Side-chain replacements in a minibinder against a carboxymuconolactone decarboxylase protein

The target was a bacterial carboxymuconolactone decarboxylase protein.

Target sequence: MNAERYERGARMLAAVDGVAGLEVVETLAKSFPDFARYVVEFPFGDIYTREGLGLRERELATVAALCALGNALSQLRVHVHAALHVGCKPGEVVEVVMQMAVYAGFPAALNGLSVVREVFAETGIQLPLD

Starting binder sequence: DRDELSRRILYELFRRNPENLNAVYEYILERPDTPGGILAVRLIKSVGIPSGEIPPDTRERLRRLAADPAVSDETREHLEAILA

Structure prediction before any mutation:
């Protein structure tokens, strides 16, 4: 076990998604403890700690990728929350998802906007935005 | 250094949003020794927040948890470091 890699990942996971990130690890580790460790160590410990891109930009890119995939809406929901947590403006999240109509088509963008609507309702963000 | 980057980022987020830090303390208090709780106590230890900056009520509750015989040795060790 690389304790430094895990602890680095834990700090970054908390920075990206706070208590919601702890809940993801809690739930996953009950059934798949090795994979929960991989989620902490590789994305958060190795990738997200690289200096080349800040957390805001990483989460907007992640929202774009998950929206465009079209079959990852539960993970899109996690990362819409995370984008807001790291300080992305609600309008920036909406713009990213709307942009996916250009590159992934209207069905993916419409499904993504449904996820945005649900997360914004849960976090008290009123739509439409001013 | 990736260790320093992650510590700096998290410390700044906690400083600017102390309710986020308090939520992590509450998570530890409610779920010691679960996978998420162990993750939470390890990350708090690794950030290095001075124990005097922990709200007094929270600090006392963490001290009681560290003294609880049901708490694992690993979690107790981390709690003691946080409270030192």

All structures and outcomes described here were computed from predicted interfaces, not measured.

The predicted effect of Leu43→Ala on binding was strongly positive. In the binder's third helix, leucine had lain against target Ala10, Arg11 and Ala14, whereas alanine reached only Ala10. The first helix gained contacts with target Arg8, Met12 and Val86, although binder Arg2 lost its hold. Removing bulk may have let the binder settle more favorably. This variant became the current lead.

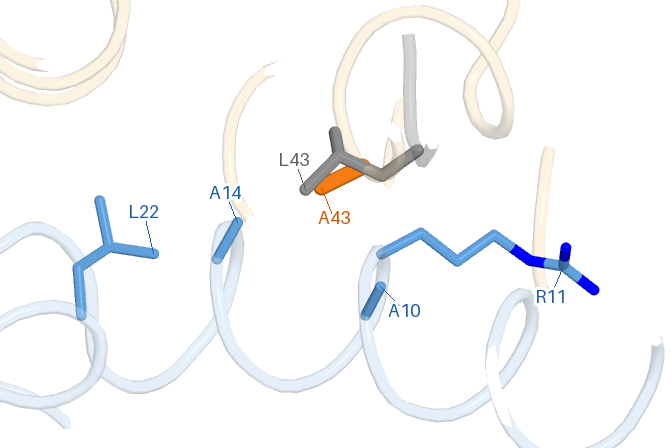
Leu43→Ala beside target Ala10, Arg11 and Ala14, with the old side chain gray, the new one orange and target residues blue. In every panel, a dashed line is a polar contact in that particular model; only those that persist from model to model count as bonds in the text.

The Leu39→Ala variant was predicted to bind far less avidly than the current lead. Leu39, also in the third helix, had nestled among target Tyr6, Ala10, Leu13, Leu22, Val25 and Val40. With alanine, no reliable complex emerged, probably because a methyl group could not fill this hydrophobic pocket.

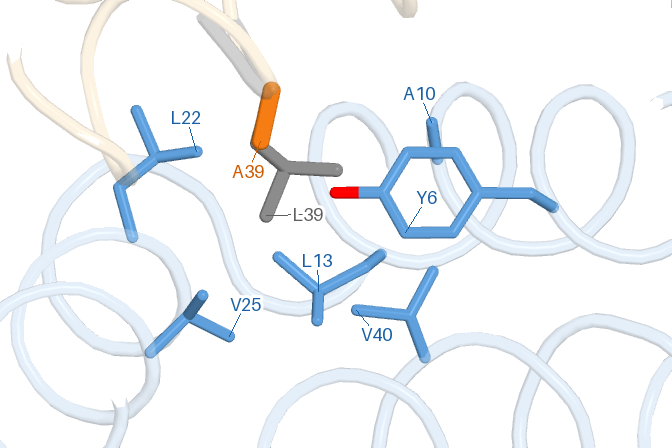
Leu39→Ala, superimposed on the lead's pose, among target Tyr6, Leu13, Leu22 and Val25.

Carrying Arg2→Pro and Ala23→Asp, the binder formed a stronger predicted interaction than the current lead did. Neither residue at position 2, in the first helix, held a steady contact, and both at position 23, in the second, merely grazed target Val19. The contacts did not explain the gain, but both replacements were carried forward.

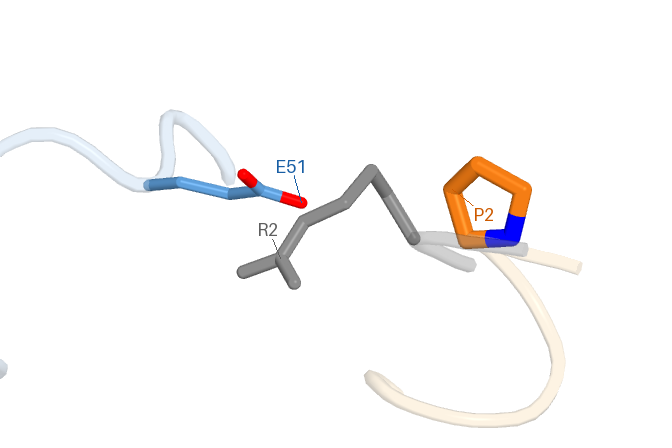
Arg2→Pro, shown with target Glu51.

With Pro35→Glu, the modelled binder gripped the target far worse. Proline had rested against target Glu26 and Ala29 at the start of the binder's third helix, and the variant could not be placed with confidence. Glutamate may have been repelled by target Glu26, or may have started the helix less well.

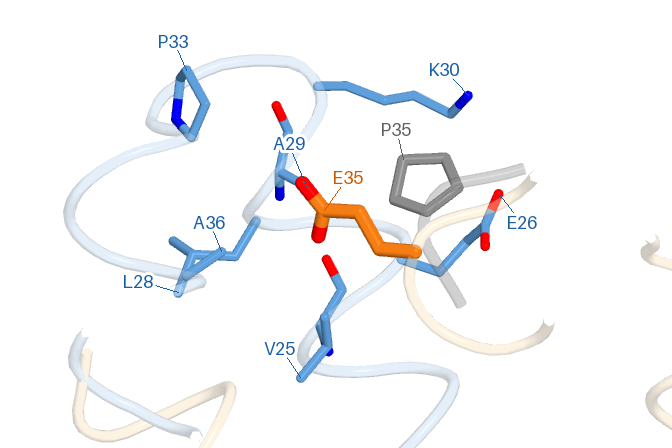
Pro35→Glu, superimposed on the lead's pose, near target Glu26 and Ala29.

The binder bearing Leu5→Arg fell far short of the current lead in the predictions. Leucine, in the first helix, had no steady partner, while arginine hydrogen-bonded to the backbone of target Thr49 and touched Glu51. However, binder Leu10 lost target Met12, and binder Phe14 lost target Ala14 and Ala15. The new polar contacts apparently did not repay the lost nonpolar packing.

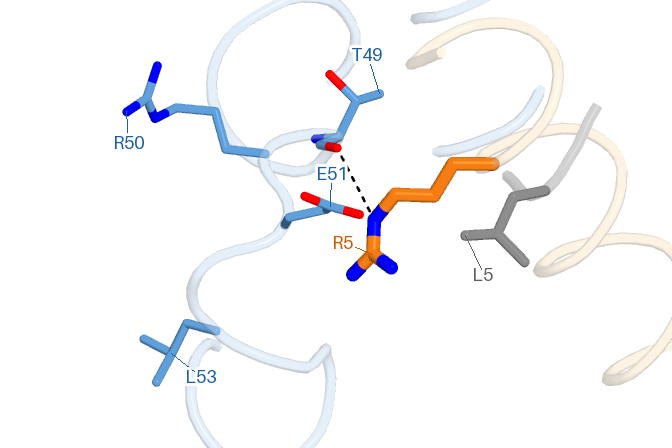
Leu5→Arg beside target Thr49 and Glu51.

The computed effect of Val24→Trp and Leu39→Trp together was strongly negative. Valine, in the second helix, had touched target Leu22, part of the pocket occupied by binder Leu39. The variant had no dependable binding arrangement. The large indole rings probably crowded the site, though neither could be blamed individually.

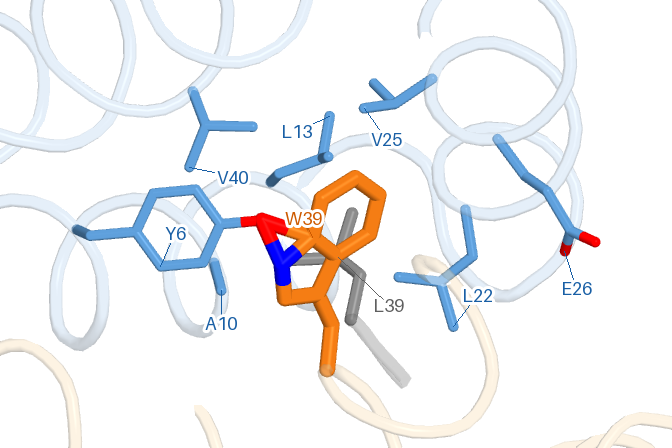
Leu39→Trp among target Tyr6, Leu13, Leu22 and Val25.

The variant with Asp3→Phe and Asn17→Gly was expected to bind much less avidly than the current lead. Asp3, in the first helix, had formed a salt bridge with target Arg11, and Asn17, in the following loop, had touched target His85. The variant's position on the target was uncertain. Loss of the charge pair, a looser loop, or both could have been responsible.

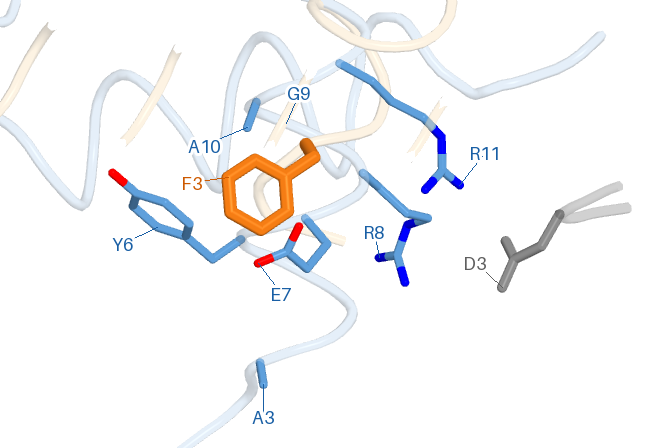
Asp3→Phe, superimposed on the lead's pose, near target Glu7, Arg8 and Arg11.

Carrying Pro2→Arg, the binder formed a predicted interaction that roughly matched that of the current lead. The restored arginine lay near the like-charged target Arg8 and, like proline, found no steady partner. Position 2 seemed to matter little here, and proline stayed.

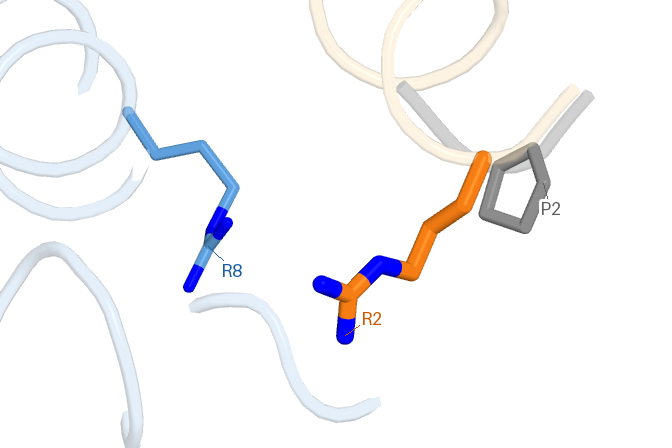
Pro2→Arg beside target Arg8.

With Leu5→Arg and Leu10→Ala, the binder was predicted to grip the target better. Arg5 again bonded to the backbone of target Thr49 and now also formed a salt bridge with Glu51. Farther along the first helix, Leu10 had contacted target Arg11, Met12 and Ala15, of which alanine kept only Arg11. Binder Asp3 and Ser6 gained hydrogen bonds to that arginine, and Phe14 kept its packing. Since Arg5 alone had been harmful, the smaller residue at position 10 probably let the helix satisfy polar and nonpolar contacts together. Leu10→Ala was not tried alone, and both replacements entered the current lead.

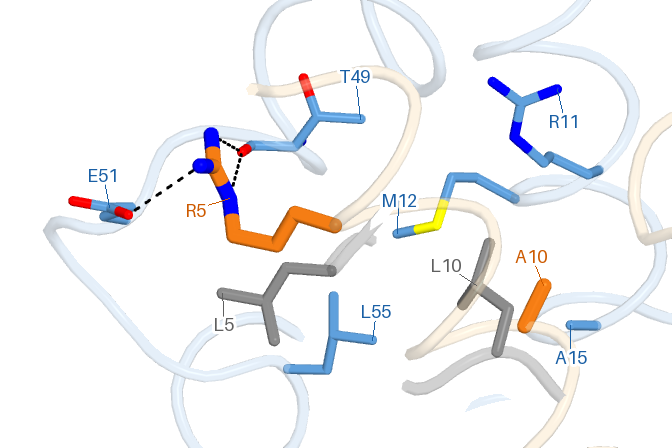
Leu5→Arg and Leu10→Ala with target Arg11, Met12, Ala15, Thr49 and Glu51.

The predicted effect of Phe14→Ala on binding was negative. The ring, late in the first helix, had covered target Ala14 and Ala15, whereas alanine made no lasting contact. Binder Asn20 also lost its hydrogen bonds to the backbone of those residues, suggesting that the ring helped hold this region in place.

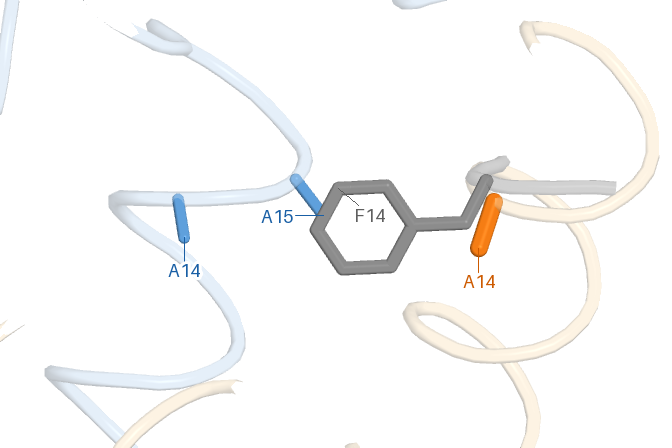
Phe14→Ala opposite target Ala14 and Ala15.

The variant with Asn17→Gln and Gly36→Met was predicted to bind far less avidly than the current lead. Glutamine made fuller contact with target His85. In the third helix, methionine lay against target Val25 and Glu26, but glycine's backbone hydrogen bond to Glu26 was gone, as were the links from binder Asp3 to target Arg11. Bulk at position 36 may have displaced the binder, although the replacements were not separated.

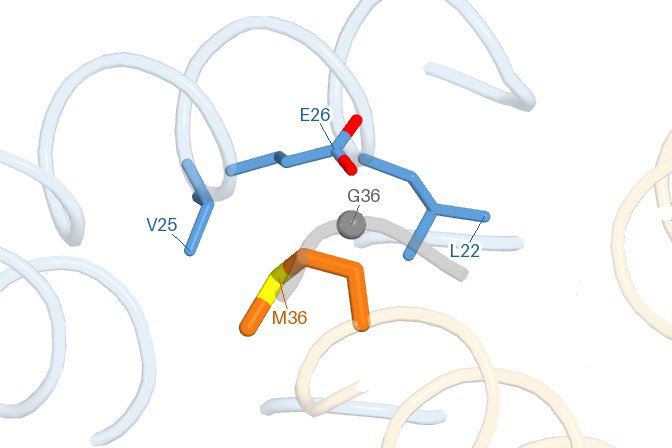
Gly36→Met beside target Leu22, Val25 and Glu26.

Carrying Phe14→Ile, the binder formed a much weaker modelled interaction than the current lead did. Isoleucine touched target Ala15 but not Ala14, and binder Asn20 lost its contacts with target His85 and the Ala15 backbone. Hydrophobicity alone seemed insufficient here, though the contacts did not explain why isoleucine cost more than alanine.

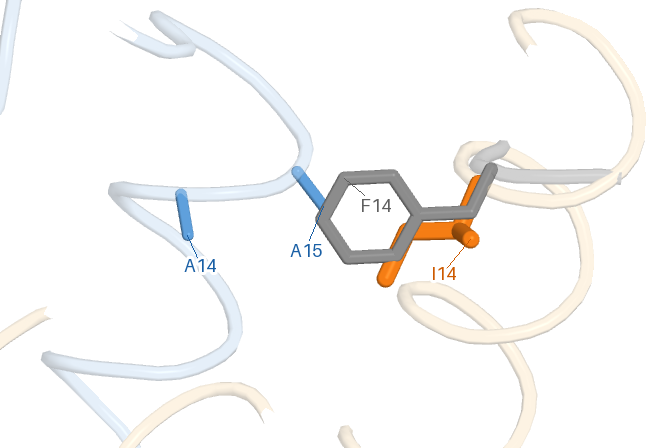
Phe14→Ile opposite target Ala14 and Ala15.

With Leu13→Lys and Phe14→Tyr, the binder's computed grip was worse. Lysine preserved leucine's contacts with target Ala15 and Val86 and added hydrogen bonds to Ala15 and His85. Tyrosine, however, missed target Ala14, and binder Asn20 lost its bonds to the target backbone. This echoed the other replacements of Phe14, although lysine may have shared the blame.

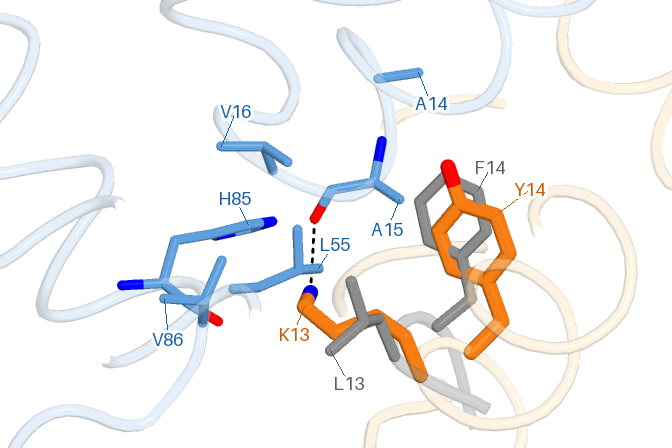
Leu13→Lys and Phe14→Tyr with target Ala14, Ala15, His85 and Val86.

The binder bearing Arg7→Trp greatly underperformed the current lead in the predictions. This first-helix arginine had lain against target Arg11 despite their like charges. Tryptophan yielded no convincing placement, perhaps because its rigid ring could not fit where a flexible chain had.

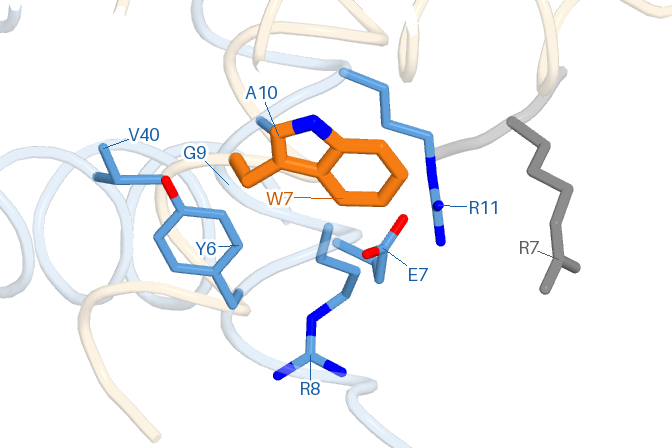
Arg7→Trp, superimposed on the lead's pose, near target Glu7, Arg8 and Arg11.

The predicted effect of Ile9→Leu with Asp23→Ala was neutral. Leucine in the first helix met target Met12 as isoleucine had, and position 23 still only brushed target Val19. The unchanged contacts fitted the outcome, and neither replacement was kept.

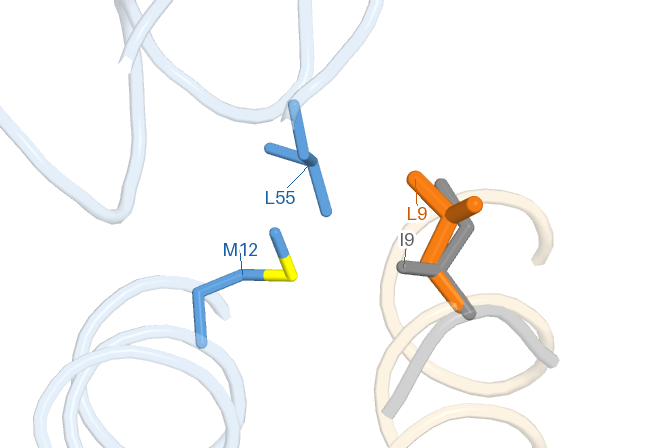
Ile9→Leu beside target Met12 and Leu55.

The variant with Asp3→Asn and Arg31→Asn was expected to bind about as well as the current lead. Asn3 gave up salt bridges with target Arg8 and Arg11 but hydrogen-bonded to Arg8 and to Glu4, whose charge had opposed the aspartate. In the binder's loop, Asn31 lost arginine's salt bridge with target Glu23. Gains and losses may have cancelled, and the current lead stood.

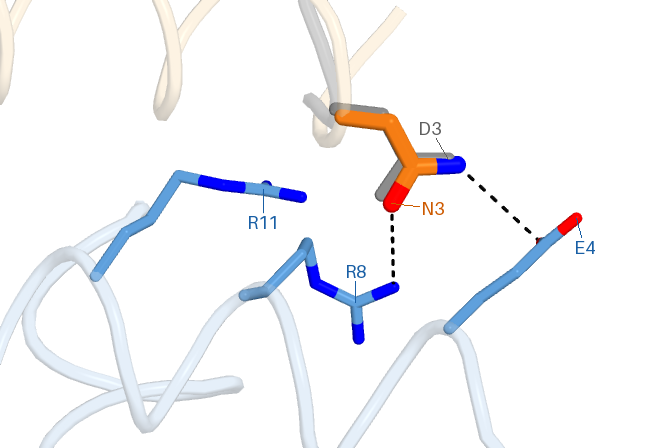
Asp3→Asn with target Glu4, Arg8 and Arg11.

The best design overall carried Arg2→Pro, Leu5→Arg, Leu10→Ala, Ala23→Asp and Leu43→Ala. It ranked far above the starting binder, and its interface was predicted with confidence.

Final binder sequence: DPDERSRRIAYELFRRNPENLNDVYEYILERPDTPGGILAVRAIKSVGIPSGEIPPDTRERLRRLAADPAVSDETREHLEAILA

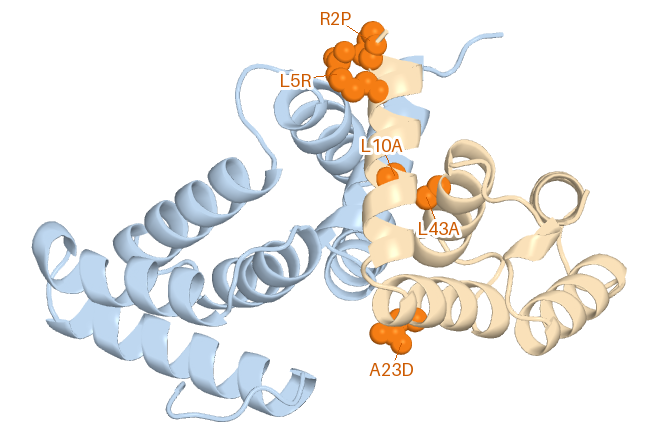
The final complex, with the target pale blue, the binder pale orange and side chains that differ from the start as orange spheres.

Against this target, the predictions favored leucine at binder position 39, sized for the hydrophobic pocket, and phenylalanine at 14, covering target Ala14 and Ala15 beside the hydrogen bonds from binder Asn20. They favored small residues at 43 and 10, with arginine at 5 reaching target Glu51 in an improved design only alongside alanine at 10. The best design also kept Pro35 and Gly36 close to target Glu26, a polar residue at 3 facing target Arg8 and Arg11, and a flexible arginine at 7. Binder positions 2, 9 and 23 appeared more tolerant. The predictions disfavored shrinking Leu39, replacing Phe14, placing glutamate at 35, and variants with added bulk at 3, 7, 36 or 39. Extra hydrogen bonds brought no predicted benefit when the packing of Phe14 was disturbed.